# Nanobody variants against a phosphoglycerate mutase

The target was the 2,3-diphosphoglycerate-dependent phosphoglycerate mutase from Bacillaceae.

Target sequence: MLTIYLVRHGQTEWNLEGRLQGWGNGELTKEGINDALALGRRLINVPIDLIYSSSSKRAYQTAELITGSRDIPIIQDDALREMGFGDWEGRIRTEIEKEYEHEYKAFWETPHLYNRNSGELFSHVIDRVVSAFNEIVEKHPSGTVMVVSHSITLRVLIAYIKKLPLDKLFTQKPGLGNTSLTKIVVKDGHPEIIFEGDMSHKVK

Starting nanobody, numbered sequentially rather than by an antibody scheme: QLQLVESGGGLVQAGGSMRLSCAASGTLNIISMGWHRQAPGKQRELVAKIFSDIIVYDDSVKGRFTISRDNTKNTVYLQMNSLKVEDTAVYYCAARRRTRLMRRYWGQGTQVTVSS

Predicted starting complex, target first:
């Protein structure tokens, strides 16, 4: 039996400003740092063998903060990065919506029809995150691992595990909060979500 | 491959001050350095960390301890002021390199004893 924890990176300044990040990087806020530390304290008695982290700075900084004083190795993996947004990266969502109304609407309402010649399509994210997940499952027949990644990428992975079609990706509410914890158990190659998007380490 | 050499530590009276230093060997791509401590019978805990442009302190040391880094020497310092008996612990330097596999490296530890 393999246990996998999924974690969305801590809050960044770009999250507060409403900017898309993708392969760009906003700096962690003080709240984002504190939430990551709180998650580490919540998990202090959980033996975590290894952390797979997106190679994005906000993700591996979150992973580092979660480890606290524990000697947990972190493996960076480009396949766990957020969806690449290309020339939308660093831009405020409301400005993007005005300039790219049709593509922006497709992204949120009909992701299976979303198509731009900049950044990634959802099919690209599905392919790389599913491949990375299957590789983790294959490499770890048992134990506990953590995956630190991003909103769209983790929602795609969760939808894959739930066998949900892409057009229902954003119909599930609420979304994943910064530092949210999702627990997956893999038994005989079959993943099951035990809980999703838990924020109980966050004081409020 | 990465070695951490600590200096400082020893016995000090409550209210006193002490400075720890930790030098990393080589000119490797070190992305985080910090101090952790382990009091007798307790789990090791983070004291202070420098991670890129982020500085983190445990709540118990805020305002009393200051971490700083000399990037030209890959050396991290911990200035400990207004020391309390509760600060008595073995203090460990720790670092990570920016590589695909980011293992944490530890110093040997140095004893800090605060007497009343």
């Amino acid at each position: 039996m393999l246990t996998i924890y999924l974690v969305r990176h801590g809050q960044t300044e770009w999250n507060l400003e409403g900017r898309l990040q993708g392969w760009g990087n906003g700096e962690l806020t003080k709240e984002g740092i504190n939430d990551a530390l709180a998650l580490g304290r919540r998990l202090i008695n959980v033996p975590i063998d290894l952390i797979y982290s997106s190679s994005s700075k906000r993700a591996y900084q979150t992973a580092e903060l979660i480890t606290g004083s524990r000697d947990i190795p972190i493996i960076q993996d480009d396949a766990l990065r957020e969806m690449g947004f290309g020339d939308w990266e660093g831009r405020i969502r409301t400005e993007i919506e005005k300039e790219y109304e049709h593509e922006y609407k497709a992204f949120w309402e009909t992701p299976h029809l979303y198509n731009r010649n900049s950044g990634e399509l959802f099919s690209h994210v599905i392919d790389r995150v599913v491949s990375a997940f299957n590789e983790i499952v294959e490499k770890h027949p048992s134990g506990t691992v953590m995956v630190v990644s991003h909103s769209i990428t983790l929602r795609v992975l969760i939808a894959y595990i739930k066998k949900l079609p892409l057009d229902k990706l954003f119909t599930q509410k609420p979304g994943l909060g910064n530092t949210s914890l999702t627990k997956i158990v893999v038994k005989d190659g079959h993943p099951e979500i035990i809980f999703e998007g838990d924020m109980s380490h966050k004081v409020k | 491959q990465l070695q951490l050499v600590e200096s400082g530590g020893g016995l000090v009276q409550a209210g006193g001050s002490m400075r720890l230093s930790c030098a990393a060997s080589g000119t490797l791509n070190i992305i985080s350095m910090g101090w952790h401590r382990q009091a007798p019978g307790k789990q090791r805990e983070l004291v202070a960390k420098i991670f890129s442009d982020i500085i983190v302190y445990d709540d118990s040391v805020k305002g009393r301890f200051t971490i700083s880094r000399d990037n030209t020497k890959n050396t991290v310092y911990l200035q400990m002021n207004s020391l309390k008996v509760e600060d008595t612990a073995v203090y460990y330097c720790a670092a990570r390199r920016r590589t695909r596999l980011m293992r944490r490296y530890w110093g040997q530890g140095t004893q800090v004893t605060v007497s009343s």

All structures and binding effects described here were computed, and would need confirming by experiment.

Round 1. With S32V in CDR1, the binder was predicted to bind far more readily than the starting design. The serine had hydrogen-bonded to E64, on a target helix, and the valine packed against that glutamate instead. Elsewhere, binder K49 and R98 gained hydrogen bonds while L46 and R96 lost them. Nonpolar packing probably suited this spot better than a small polar group did. The variant became the running best.

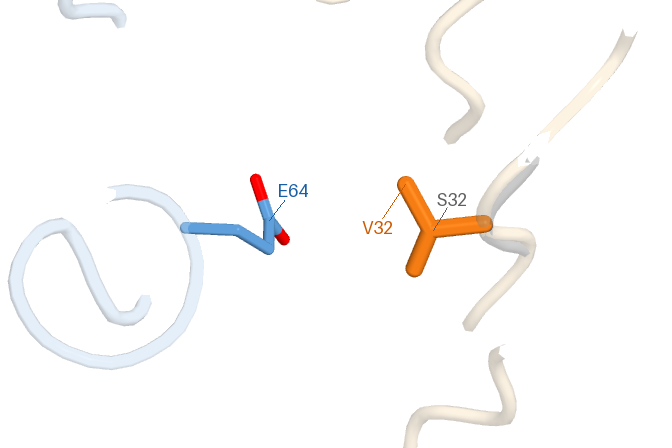
S32V beside target E64, with the old side chain in gray, the new one in orange and the target in blue. Here and below, any dashes link polar atoms that lie close in one sampled model; the discussion ignores those that don't recur across predictions.

Round 2. Incorporating K49N and S52D, both in CDR2, raised the predicted affinity. Binder K49 had packed against target E64, forming a salt bridge and a hydrogen bond to its backbone, whereas asparagine simply hydrogen-bonded to it. Binder S52 had only grazed target K57 and Q61, but aspartate rested against K57 and hydrogen-bonded to Q61, which binder I54 now reached too. An acid near a lysine is plausible chemistry, though neither mutation was tested alone. Both were carried forward.

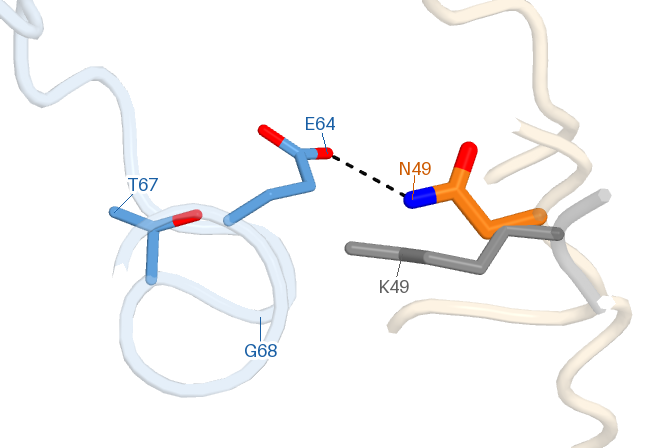
K49N with target E64, T67 and G68.

Round 3. The R104L variant, altered in CDR3, was compared with the running best, and its predicted binding was about the same. The arginine had formed a salt bridge with target E64 and hydrogen bonds to T67 and the backbone of G68 and R70. Leucine traded these for packing against target D71, while binder L46 settled against target G68 and S69. The new contacts may have offset the lost ones. R104 was retained.

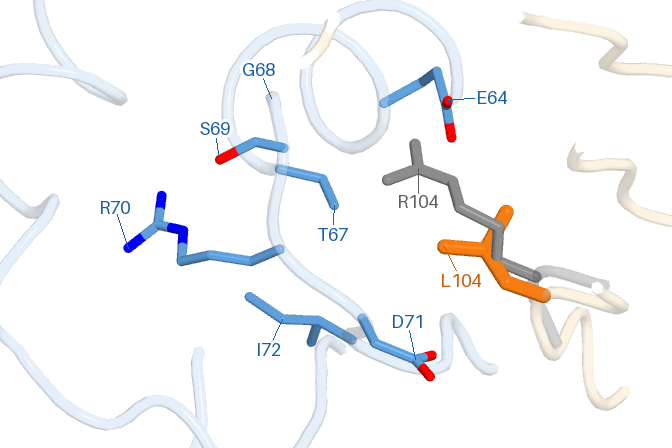
R104L with target E64 and the stretch from T67 to I72.

Round 4. Carrying L101F in CDR3, the binder was expected to bind much as before. Leucine had lain against target I75, and the larger ring reached P73 as well. Covering more nonpolar surface brought no evident benefit here, and the running best was unchanged.

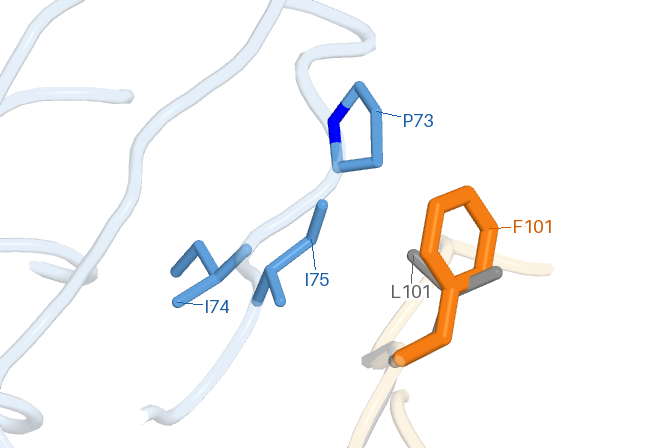
L101F with target P73, I74 and I75.

Round 5. Introducing R100I in CDR3 left the modelled affinity about where it was. Isoleucine gave up the arginine's packing against target I75, but also removed a positive charge from near target K139. The backbone-to-backbone hydrogen bond with target Q76 survived, which suggested that the main chain did much of the work at this position. The mutation was not kept.

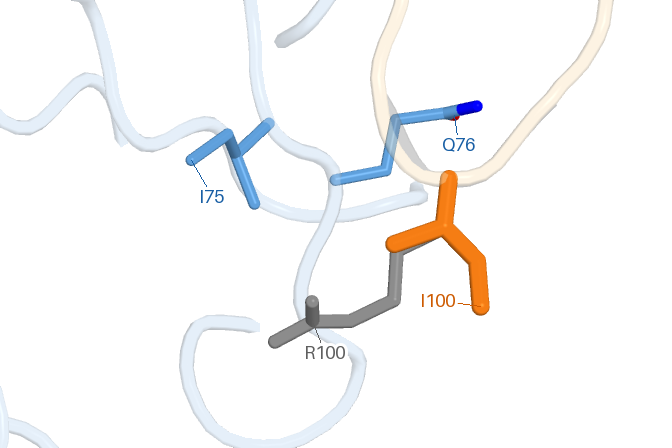
R100I with target I75 and Q76.

Round 6. The I31F variant, in CDR1, was set against the running best, and its computed binding was far worse. Isoleucine had packed against Y60 on the target helix. The variant could not be placed reliably on the target, so there were no new contacts to inspect, but a rigid ring may have been too bulky beside that tyrosine. I31 stayed.

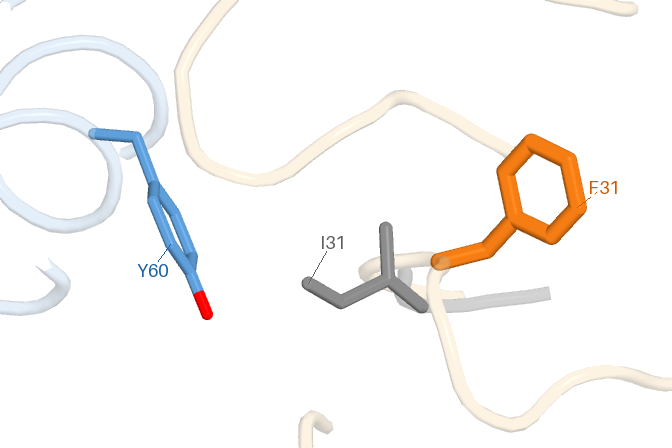
I31F laid onto the earlier design's pose, beside target Y60.

Round 7. With F51V in CDR2, the binder was predicted to bind more readily. Phenylalanine had covered target Q61, E64 and L65, and valine kept only Q61 and E64. However, binder D52 gained packing and a hydrogen bond with target Y60, and binder R98 bonded to the backbone of target S55, although binder L101 slipped off target I75. The smaller side chain may have let the surrounding loops seat better against the helix. This became the running best.

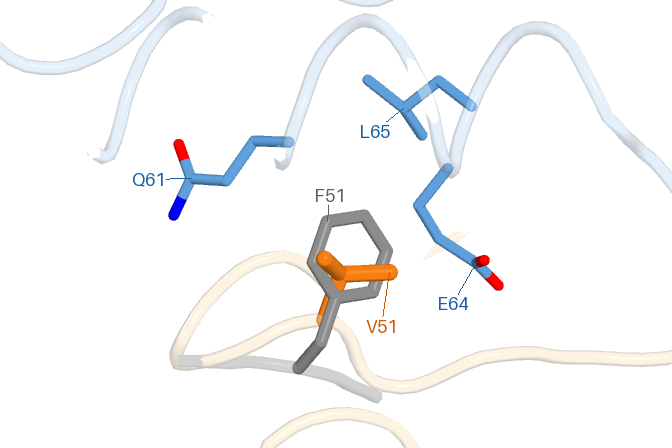
F51V with target Q61, E64 and L65.

Round 8. Incorporating V51Y at the same position reduced the predicted affinity. Tyrosine packed against target E64 and L65 but left Q61. Binder N49 lost its hydrogen bond to target E64, and binder D52 lost its hold on target Y60. New contacts, including a salt bridge from D52 to target K57, apparently did not compensate. As with phenylalanine, a large ring seemed to disturb its neighbours, and valine was retained.

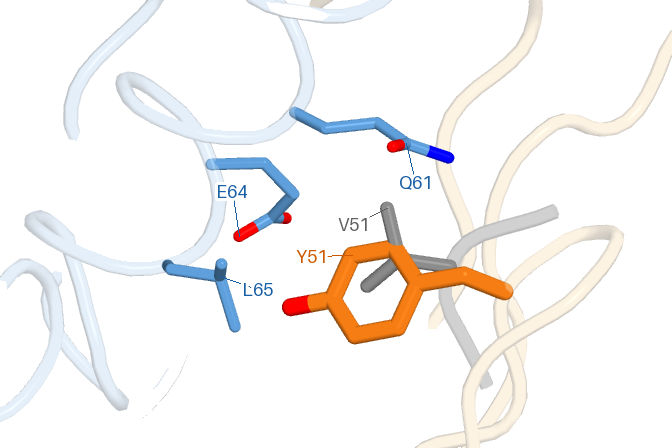
V51Y with target Q61, E64 and L65.

Round 9. The V51T variant was weighed against the running best, and its modelled binding was worse. Threonine has nearly the shape of valine and touched the same target residues, Q61 and E64. Further away, binder R44 lost its hydrogen bonds to target S69, and binder R98 switched its bond from target S55 to Y60. The local contacts did not explain the drop, though burying a hydroxyl without a partner could have been costly. V51 stayed.

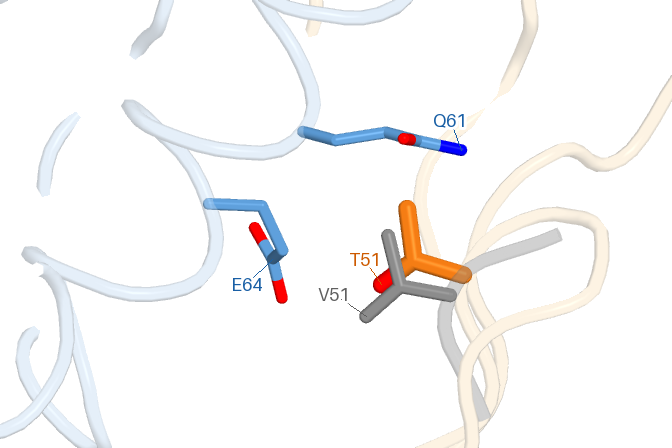
V51T with target Q61 and E64.

Round 10. Given both R98N and R104I in CDR3, the binder was expected to bind far less readily. R98 had packed against target Y60 and bonded to the S55 backbone, while R104 had engaged target E64, T67, G68 and R70. No dependable bound structure emerged without them. Leucine had been tolerated at 104, which cast suspicion on R98N, but isoleucine branches differently and the two effects could not be separated. Neither mutation was kept.

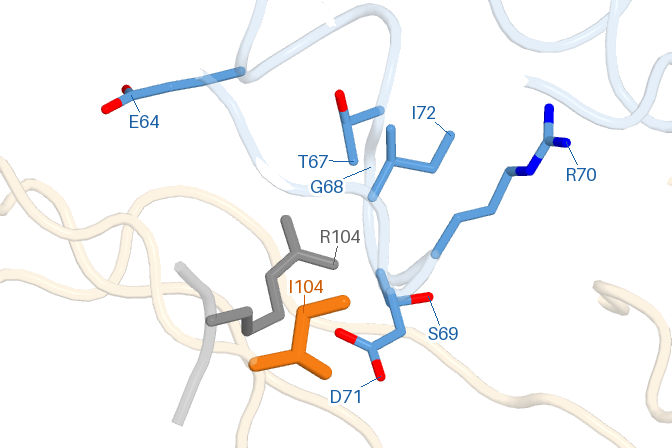
R104I with target E64 and residues T67 through I72.

Round 11. Introducing T99Q in CDR3 made little difference to the computed affinity. Both threonine and glutamine hydrogen-bonded to target Q76 through their own backbone, so the side chain probably mattered little. The running best kept T99.

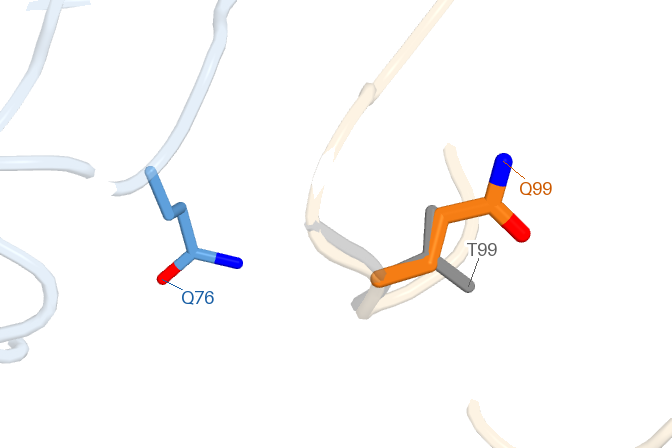
T99Q beside target Q76.

Round 12. The R98L variant was compared with the running best, and its predicted binding was far worse. The model found no convincing way to seat it on the target. Leucine could in principle still pack against target Y60, but its side chain cannot donate arginine's hydrogen bond to the target S55 backbone. This single mutation suggested that the arginine's reach, polar tip or charge was needed, and R98 was retained.

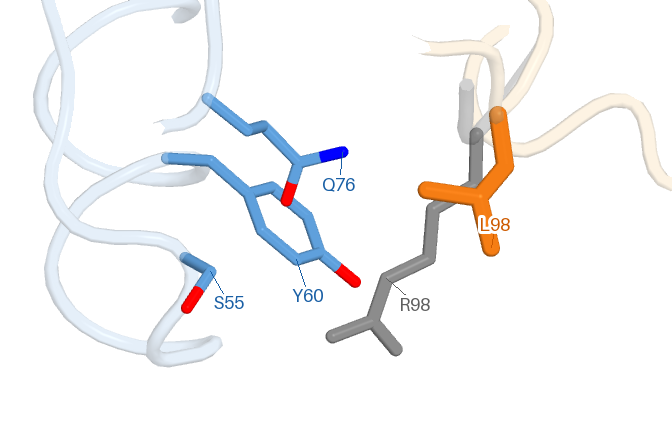
R98L laid onto the earlier design's pose, with target S55, Y60 and Q76.

Round 13. With R96G in CDR3, the binder was predicted to bind far less readily. The arginine had tied three parts of the target together, through a salt bridge to E64 in the helix, a hydrogen bond to the I72 backbone in the loop, and packing against I74 in the strand. Glycine has no side chain to do this and may also have loosened CDR3. The variant's placement was uncertain, and it was set aside.

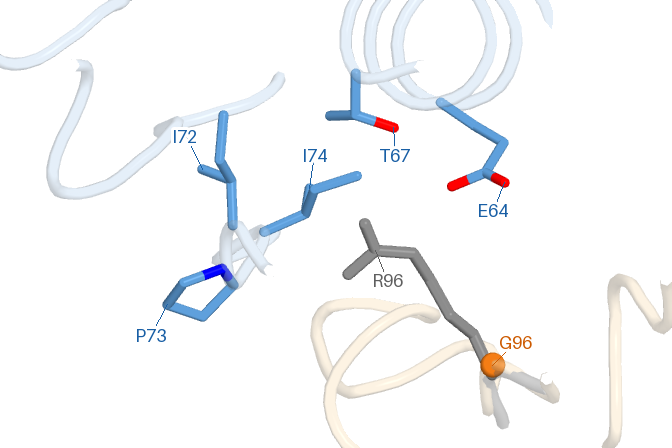
R96G laid onto the earlier design's pose, with target E64, T67, I72, P73 and I74.

Round 14. Incorporating R96V sharply reduced the expected affinity, and again left no trustworthy complex. Valine is less flexible than glycine and offers some nonpolar surface, but it cannot pair with target E64 or bond to the I72 backbone as arginine did. Together, the two substitutions pointed to the loss of arginine's own contacts more than to loop flexibility. R96 stayed.

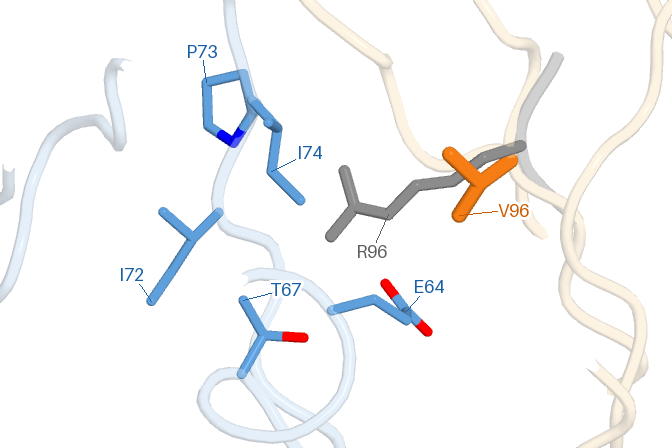
R96V laid onto the earlier design's pose, with target E64, T67, I72, P73 and I74.

Round 15. The variant combining R98V and R100I was set against the running best, and its computed binding was far worse. R98 had engaged target S55 and Y60, and R100 target I75 and Q76, but the replacements could not be positioned with any certainty. Since R100I alone had been neutral in an earlier design, and R98L alone very damaging, R98V was the likelier cause. Neither mutation was carried forward.

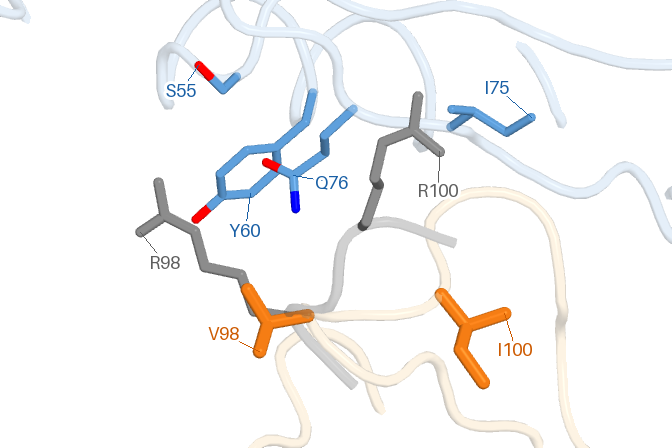
R98V and R100I laid onto the earlier design's pose, with target S55, Y60, I75 and Q76.

Round 16. Carrying V32D in CDR1, the binder was predicted to bind less readily. Aspartate still packed against target E64, as valine had, but brought a negative charge close to that carboxylate. Binder V51 also lost its packing against target Q61, D52 its packing against target Y60, and R98 its bond to target S55. Repulsion between the acids was the simplest explanation, and V32 was retained.

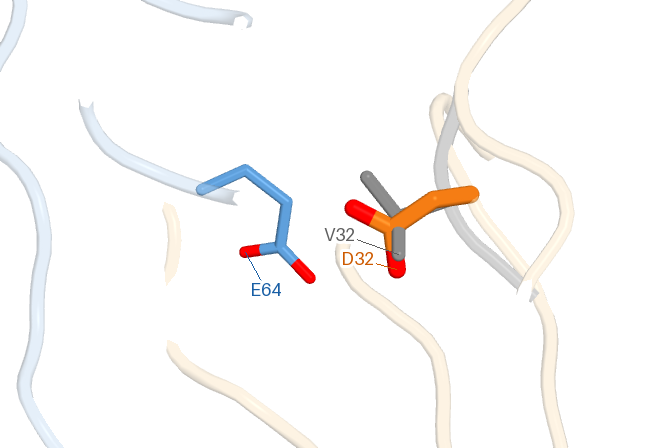
V32D beside target E64.

The best design overall came from round 7. It carried S32V, K49N, F51V and S52D, had a confidently modelled interface, and was predicted to bind far better than the starting nanobody.

Final sequence: QLQLVESGGGLVQAGGSMRLSCAASGTLNIIVMGWHRQAPGKQRELVANIVDDIIVYDDSVKGRFTISRDNTKNTVYLQMNSLKVEDTAVYYCAARRRTRLMRRYWGQGTQVTVSS

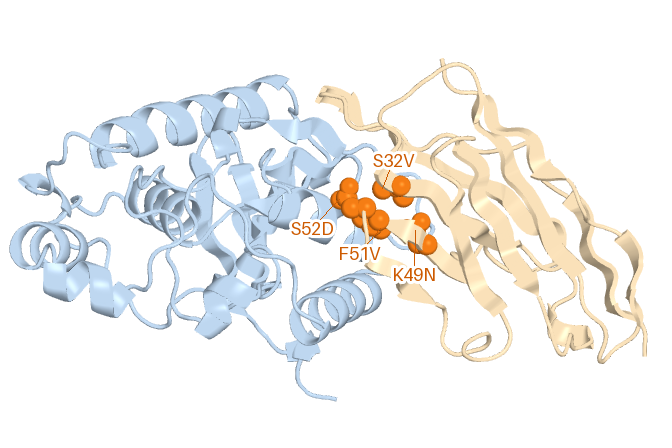
The whole final complex, with the target in pale blue, the binder in pale orange and the side chains that differ from the start as orange spheres.

The predictions favored a binder that gripped the target helix around Y60, Q61 and E64 while running its CDR3 backbone along the target strand from I74 to Q76. Against the helix they preferred compact, branched, nonpolar side chains: isoleucine at binder position 31 and valine at 32 and 51. Asparagine at 49 and aspartate at 52 were favored as a pair. Arginines at 96 and 98 appeared to anchor the interface, since every variant lacking either was predicted to bind far worse. There was more freedom at binder positions 99, 100, 101 and 104, where the single substitutions tried changed little. Besides replacing the two anchoring arginines, the changes the predictions argued against were aromatic bulk at 31 or 51, threonine at 51, and serine or aspartate at 32, next to target E64.